Side-chain requirements for a minibinder against Ruminococcus ZapA

The site examined on the Ruminococcus cell division protein ZapA posed a problem of mixed chemistry. A largely nonpolar helical surface lay between charged side chains and a short polar loop, so a binder had to cover the hydrocarbon without leaving nearby polar groups buried and unpaired.

Target sequence: MSNKVKVVICGKDFTLQTAESSNYVFGLARTLESRITEITDANSSASPFTAAIMVGLATLDDLNKANAKLDSIRDQSKEYVDEAGKTRLERDAAMQQVEALKSRIAELERELREKDSK

Starting minibinder, 73 residues: GERERRQRIADRIVRELVLLLQKMRSGSFSDPFSQKAARFLFDYQASQAAEYAGTSPETVARRVEAIVDALDR

Folding the sequences together gives this model.
């Protein structure tokens, strides 16, 4: 199901067909207009069209860098999980040794008691 | 003539670039996206000015930077 959403950006009307809610699209339009206007306020030679292109480039650059950072974080998470697994196996092995030694001590103590009573 | 007109256009762009670079350096843009967009605009307009003036975008950028550096004293 798609919606028709009308937005005004820099004085121009756009009617969009989208699956997104009207409120979401209004938020996008407000953000985009704010970014364009800040550029045109800073440089009177820049048309709204030119400013929009520059904002688009900046947005794409940030998106690409954010995706690269997510990939890096995923790689680090896999590394941490692998290291945690190795540490757990080492701990389990050490705990088995402790229990074996405890059992052996208990056995030796029993043998010593039996020897003393005979 | 035509050469004079093209130089006036280039000089106008240079003046606008001085103001833009001052704003970029002061950090007065409302968010990091605007700062990045301003950088793309600077590079584009430096190329425009260079074409009108018959020089390189690098030369235009150096001129703008020198002017801003002088104004910051």
């Amino acid at each position: 199901m798609s919606n028709k959403v009308k937005v005004v950006i820099c004085g121009k009307d756009f009617t969009l067909q989208t699956a997104e809610s009207s409120n979401y699209v209004f938020g996008l339009a407000r953000t985009l207009e704010s970014r364009i206007t800040e550029i045109t306020d800073a440089n009177s030679s820049a048309s709204p069209f030119t400013a929009a292109i520059m904002v688009g480039l900046a947005t794409l650059d940030d998106l690409n860098k954010a995706n690269a950072k997510l990939d890096s974080i995923r790689d680090q998470s896999k590394e941490y999980v692998d290291e945690a697994g190795k540490t757990r196996l080492e701990r389990d092995a050490a705990m088995q040794q402790v229990e074996a030694l405890k059992s052996r001590i208990a056995e030796l103590e029993r043998e010593l008691r039996e020897k003393d009573s005979k | 003539g035509e050469r004079e007109r093209r130089q006036r256009i280039a000089d106008r762009i240079v003046r606008e670039l001085v103001l833009l670079l001052q704003k970029m350096r002061s950090g007065s843009f409302s968010d990091p996206f605007s700062q990045k967009a301003a950088r793309f605009l600077f590079d584009y307009q430096a190329s425009q000015a260079a074409e009108y003036a018959g020089t390189s975008p690098e030369t235009v950028a150096r001129r703008v930077e020198a002017i801003v550096d002088a104004l910051d004293r």

All structures and outcomes were computed rather than measured, and each design was judged at its predicted interface. Each variant was built on and compared with the baseline, the best design up to that point. Target residues are identified as such, and all others belong to the binder.

E16Q removed the charge from Glu16, a first-helix residue that hydrogen-bonded to target Ser44, including its backbone. The mutation was not predicted to alter binding appreciably. No reliable pose emerged, so whether the amide kept those bonds was unknown, but the charge appeared dispensable.

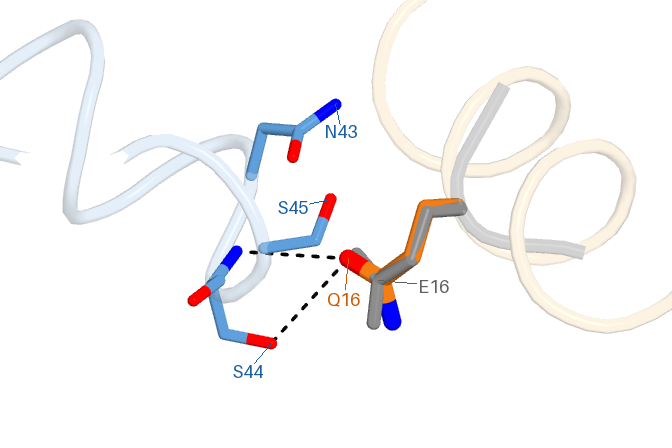
E16Q near target Asn43, Ser44 and Ser45, with the old side chain gray, the new one orange and target residues blue. Dashes in these pictures mark polar contacts in a single prediction; the text counts only contacts that most of the models share.

K23M and Q45N changed Lys23, which lay against target Ala42, and Gln45, a second-helix residue hydrogen-bonded to target Asn43. Contact with the target was expected to weaken. The variant could not be placed with confidence. The shorter asparagine may have fallen short of its partner, although the loss of lysine could also have been responsible.

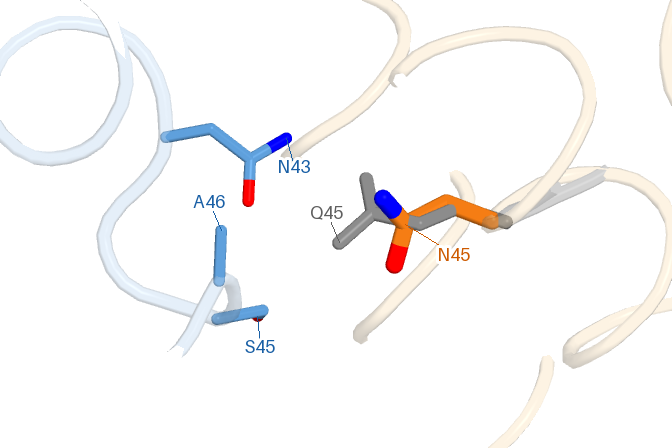
Q45N, overlaid on the baseline pose, near target Asn43, Ser45 and Ala46.

F29I and Y44W replaced loop residue Phe29, which rested on target Glu38 and Ala42, and second-helix Tyr44, which covered target Thr50 and Met54. In the model, this variant bound about as avidly as before. Trp44 covered the same pair, whereas Ile29 reached only target Ala42. New contacts from Leu20 and Lys23 may have offset hydrogen bonds lost from Glu16 and Ser30.

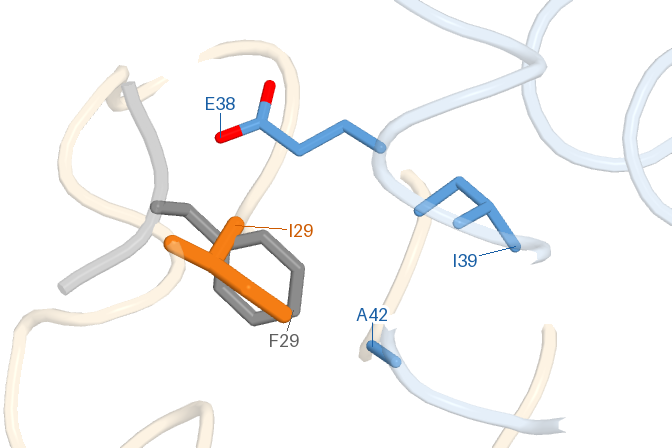
F29I beside target Glu38, Ile39 and Ala42.

F29P and Y44F altered the same two packing residues. The computed verdict was impaired binding, and no dependable pose was obtained. Proline could have constrained the loop while offering less surface, and phenylalanine lacked the tyrosine hydroxyl, but the effects could not be separated.

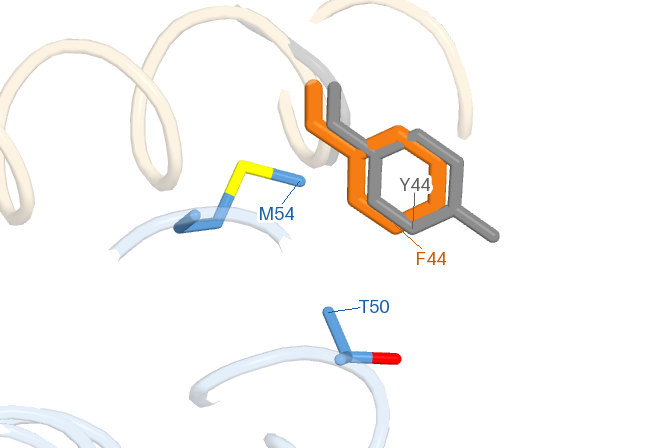
Y44F beside target Thr50 and Met54.

E16L and K36V removed the hydrogen-bonding Glu16 together with second-helix Lys36. The lysine lay along target Ala58, Asp61 and Asp62 and formed salt bridges with both aspartates, despite the like charge of target Lys65 nearby. The pair was predicted to rank below the baseline. The pose was uncertain, but a short, neutral valine could not have supplied those salt bridges, which offered a plausible explanation.

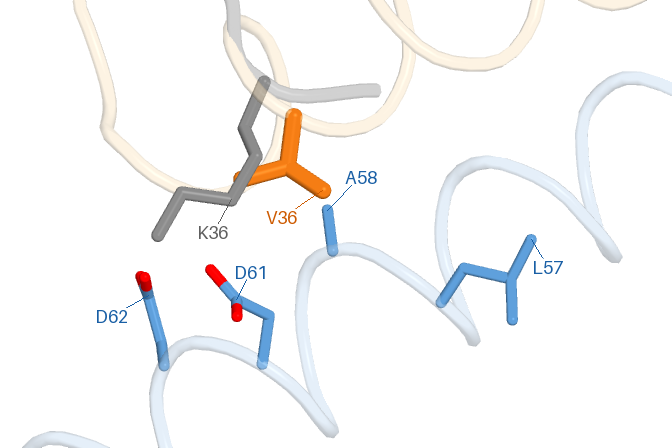
K36V, overlaid on the baseline pose, near target Leu57, Ala58, Asp61 and Asp62.

S30A and V64A changed loop residue Ser30, whose side chain and backbone hydrogen-bonded to target Glu38, and third-helix Val64, which had no consistent target contact. Predicted binding stayed flat. Although the pose was unresolved, this suggested that the serine hydroxyl was not essential.

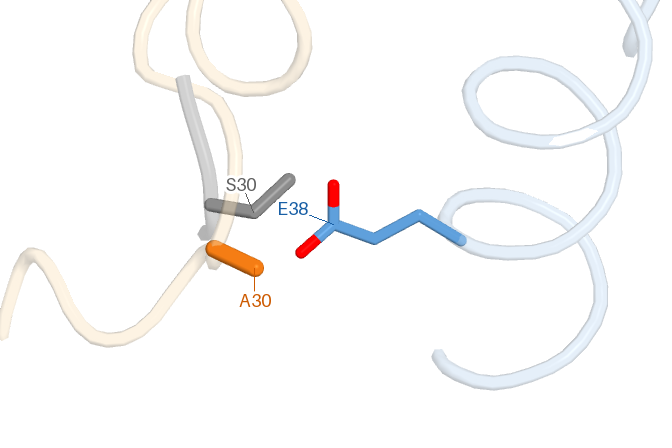
S30A beside target Glu38.

F33T and F40M replaced two second-helix aromatics: Phe33, which leaned on target Arg35, and Phe40, which covered target Met54, Leu57 and Ala58. Together they greatly boosted predicted binding, and the variant became the baseline. Thr33 still touched target Arg35, added target Ala58 and hydrogen-bonded to target Asp62, while Met40 retained target Leu57 and Ala58. A small polar residue probably suited the charged surroundings of position 33 better than a phenyl ring, although neither mutation was tested alone.

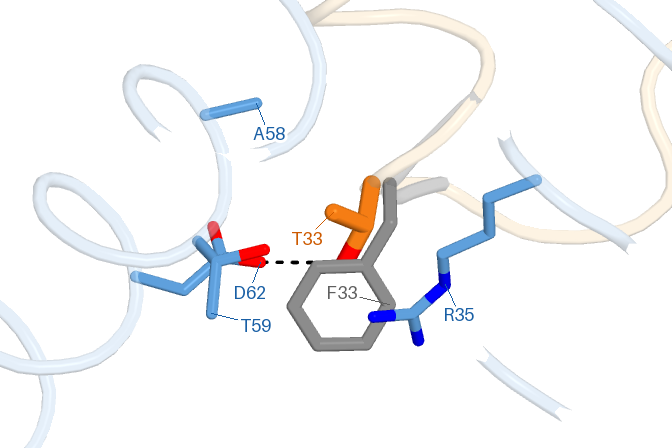
F33T among target Arg35, Ala58, Thr59 and Asp62.

K36Y and Q45P removed the Lys36 salt bridges to target Asp61 and Asp62 and the Gln45 hydrogen bond to target Asn43. Contact with the target was expected to weaken sharply. No trustworthy pose was found. Tyrosine offered the aspartates no positive charge, and proline, lacking a backbone NH, may also have distorted the second helix.

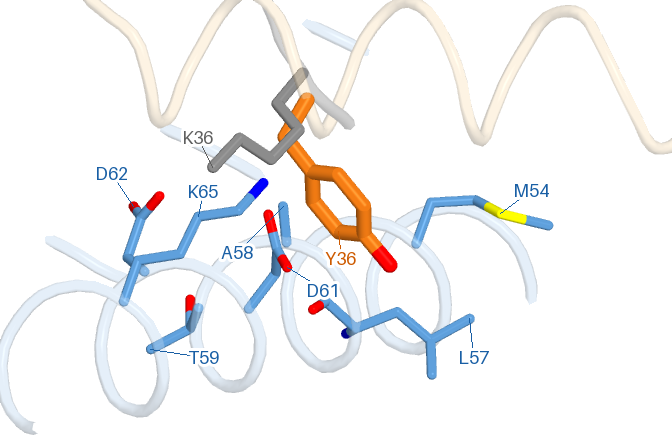
K36Y, overlaid on the baseline pose, near target Leu57, Ala58, Asp61, Asp62 and Lys65.

E16G deleted the side chain that hydrogen-bonded to target Ser44. The modelled binder bound much as before, and the baseline was retained. Gly16 only grazed the target around Asn43, but Leu20 gained a backbone-to-backbone hydrogen bond with target Ala42, and Gln45 gained a bond to target Ser45. Phe29 lost contact with target Ala42, as did Ala37 with target Ile39, so the gains and losses apparently balanced.

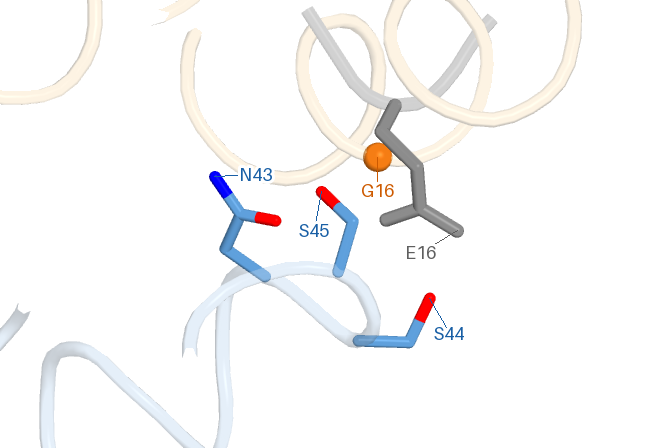
E16G near target Asn43, Ser44 and Ser45.

S30R and T33N changed Ser30, bonded to target Glu38, and Thr33, which touched target Arg35 and Ala58 and bonded to target Asp62. The computed verdict was essentially no change. Arg30 kept only the backbone bond to target Glu38 and formed no salt bridge. Asn33 stayed against target Arg35 and hydrogen-bonded to target Thr59 and Asp62, suggesting that another compact polar residue could fill this role.

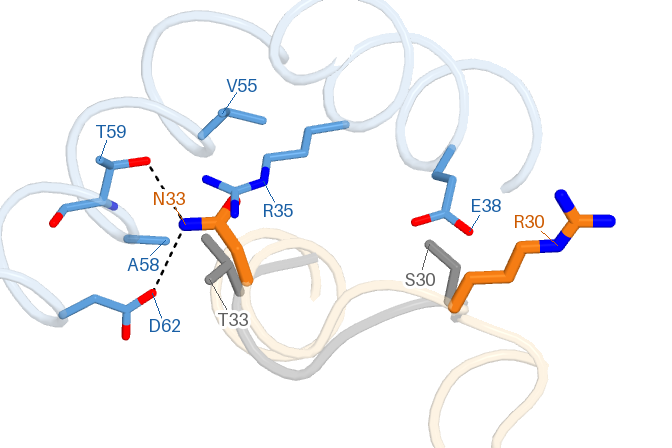
T33N and S30R among target Arg35, Glu38, Ala58, Thr59 and Asp62.

S30K and D31K replaced Ser30, the partner of target Glu38, and its loop neighbor Asp31, which formed a salt bridge with target Arg35 while lying near the like-charged target Glu38. The prediction placed this variant below the baseline. Lys30 had no persistent contact, and Lys31 only brushed target Arg35. Because position 30 had tolerated alanine and arginine, charge reversal at position 31 was the likelier cause, though the lost backbone bond may have contributed.

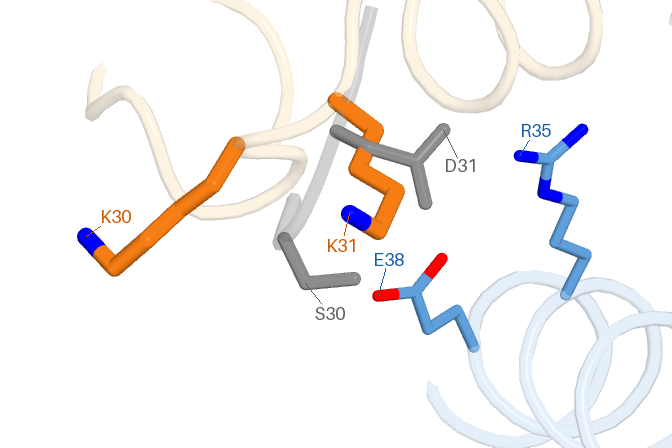
D31K and S30K near target Arg35 and Glu38.

T33F and Q45L restored phenylalanine in place of Thr33, the hydrogen-bond partner of target Asp62, and removed the Gln45 amide that bonded to target Asn43. Predicted binding went down steeply, and the pose was left undetermined. Neither new side chain could form hydrogen bonds, so both polar links were presumably lost.

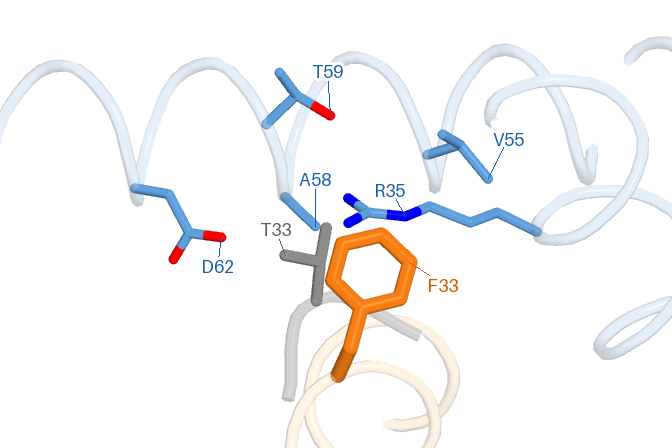
T33F near target Arg35, Val55, Ala58, Thr59 and Asp62.

E16G and S34T removed the Glu16 bonds to target Ser44 and added a methyl group to second-helix Ser34, which had hydrogen-bonded to target Glu38. The pair boosted predicted binding and formed the new baseline. Thr34 gave up that bond and nestled against target Arg35, Glu38 and Ile39, while Leu20 again gained its backbone bond to target Ala42. Since E16G alone had been neutral, the gain probably came from the added packing of threonine, at least alongside Gly16.

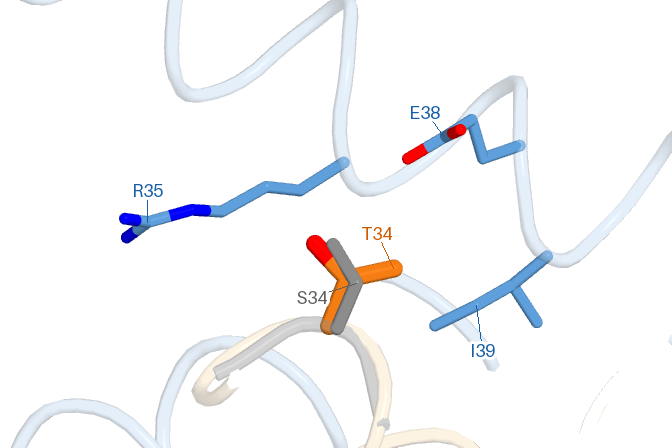
S34T beside target Arg35, Glu38 and Ile39.

L20M changed first-helix Leu20, which touched target Asn43 and shared the backbone bond with target Ala42. Contact with the target was expected to strengthen, and the mutation was carried forward. Met20 kept both interactions and also lay against target Ala42. Phe29 regained that alanine and Gln45 bonded to the backbone of target Ser45, although Leu41 left target Ala46. The flexible, unbranched methionine probably fitted the target loop more closely.

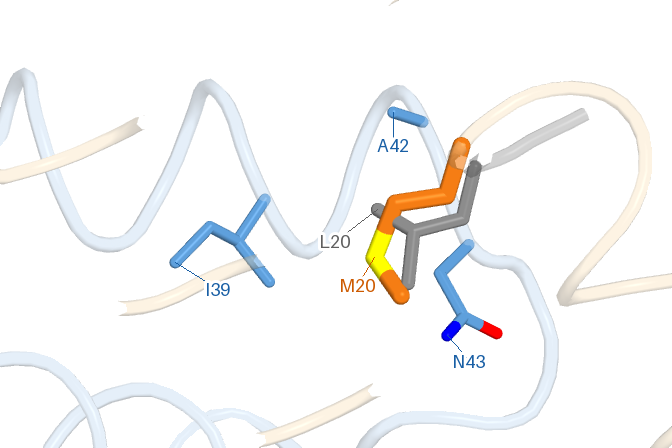
L20M beside target Ile39, Ala42 and Asn43.

M40Y and D72E replaced Met40, which rested on target Leu57 and Ala58, and third-helix Asp72, which had no lasting target contact. In the model, the variant bound about as avidly as the baseline and was not kept. Tyr40 additionally reached target Met54, and Glu72 remained uninvolved. Lys23 and Leu41 gained contacts, but Leu19 lost target Ala42, which may have cancelled any benefit.

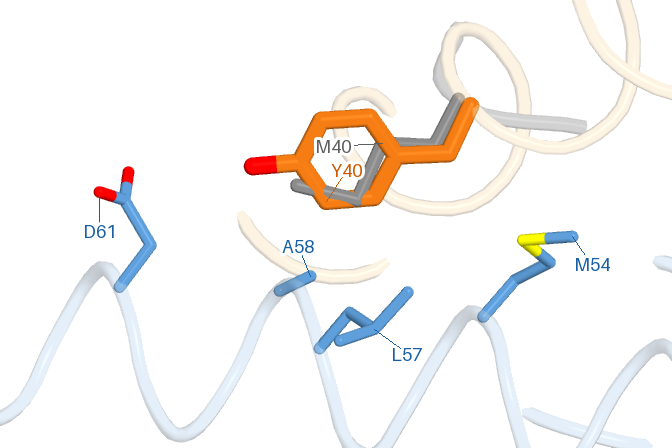
M40Y near target Met54, Leu57, Ala58 and Asp61.

F29Y added a hydroxyl to Phe29, which sat against target Glu38 and Ala42. The computed verdict was impairment. Tyr29 kept only target Glu38, and the Met20 backbone bond to target Ala42 disappeared. The hydroxyl may have fitted poorly beside the alanine and shifted the neighboring contacts, a difficulty that the nonpolar isoleucine tried earlier would not have posed.

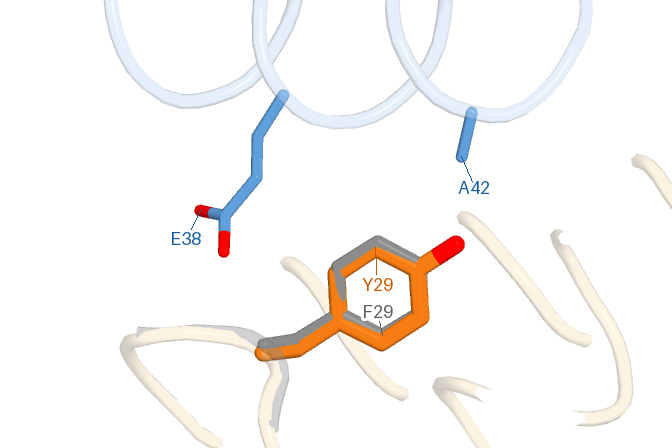
F29Y beside target Glu38 and Ala42.

M40Y alone replaced the methionine lying on target Leu57 and Ala58. It was predicted to rank level with the baseline, which stayed in place. The ring again reached target Met54, Phe29 picked up target Ile39, and Leu19 again lost target Ala42. This nonpolar patch seemed to accept either large side chain.

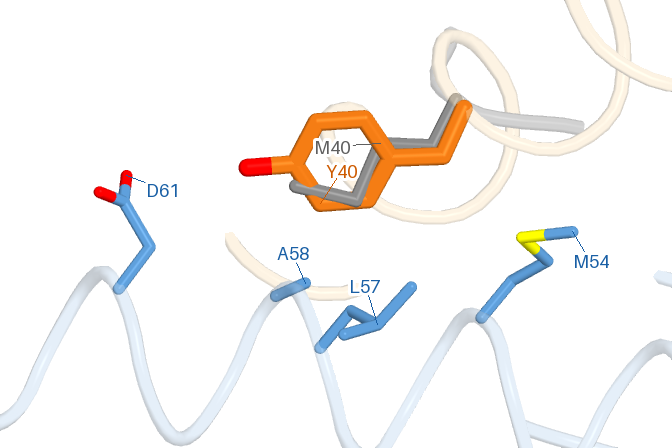
M40Y alone, near target Met54, Leu57, Ala58 and Asp61.

L19D and K36P changed first-helix Leu19, which touched target Ala42, and Lys36, the salt-bridge partner of target Asp61 and Asp62. Predicted binding fell by a large margin. Asp19 scarcely reached target Ala42, Met20 stopped packing against it, and Pro36 retained only target Ala58. New contacts from Lys23, Asp31 and Thr34 did not compensate. The lost salt bridges, a proline within a helix and a charge beside a nonpolar contact were all plausible causes.

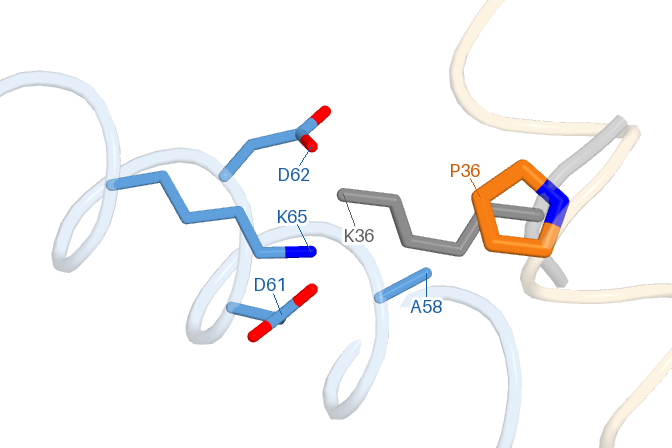
K36P near target Ala58, Asp61, Asp62 and Lys65.

The best design overall carried E16G, L20M, F33T, S34T and F40M. It was predicted to bind far better than the starting design, with a confidently modelled interface.

Final sequence: GERERRQRIADRIVRGLVLMLQKMRSGSFSDPTTQKAARMLFDYQASQAAEYAGTSPETVARRVEAIVDALDR

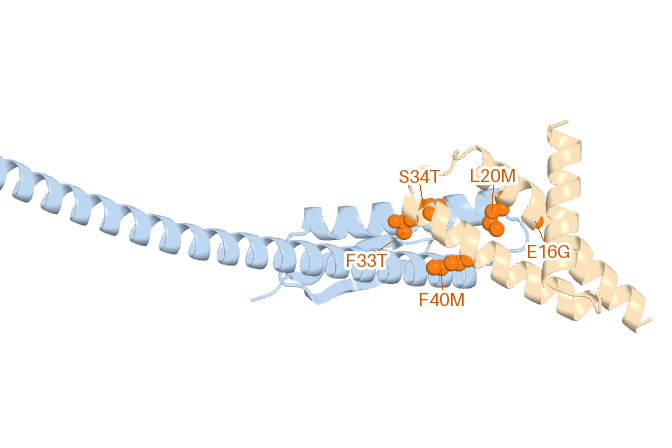
The final complex, with the target pale blue, the binder pale orange and side chains that differ from the start shown as orange spheres.

The predictions favored an interface carried mainly by the binder's second helix. Ala37, Met40, Leu41 and Tyr44 covered the target surface formed by Thr50, Met54, Val55, Leu57 and Ala58, with tyrosine tolerated at position 40 and tryptophan at 44. Position 33 favored a compact hydrogen-bonding residue, threonine or asparagine, facing target Asp62, and position 34 favored threonine against target Arg35, Glu38 and Ile39. Around target Ala42, the models preferred methionine at position 20 with nonpolar residues at 19 and 29. Positions 16 and 30 were comparatively permissive.

The predictions also favored keeping Lys36 against target Asp61 and Asp62, Asp31 against target Arg35, and Gln45 against the target loop at Asn43 and Ser45. Every variant that replaced one of these fared worse, though always with a second mutation present. Tyrosine at position 29 was disfavored on its own, and the combined mutations argued against proline at the interface, aspartate at 19 and a return to phenylalanine at 33.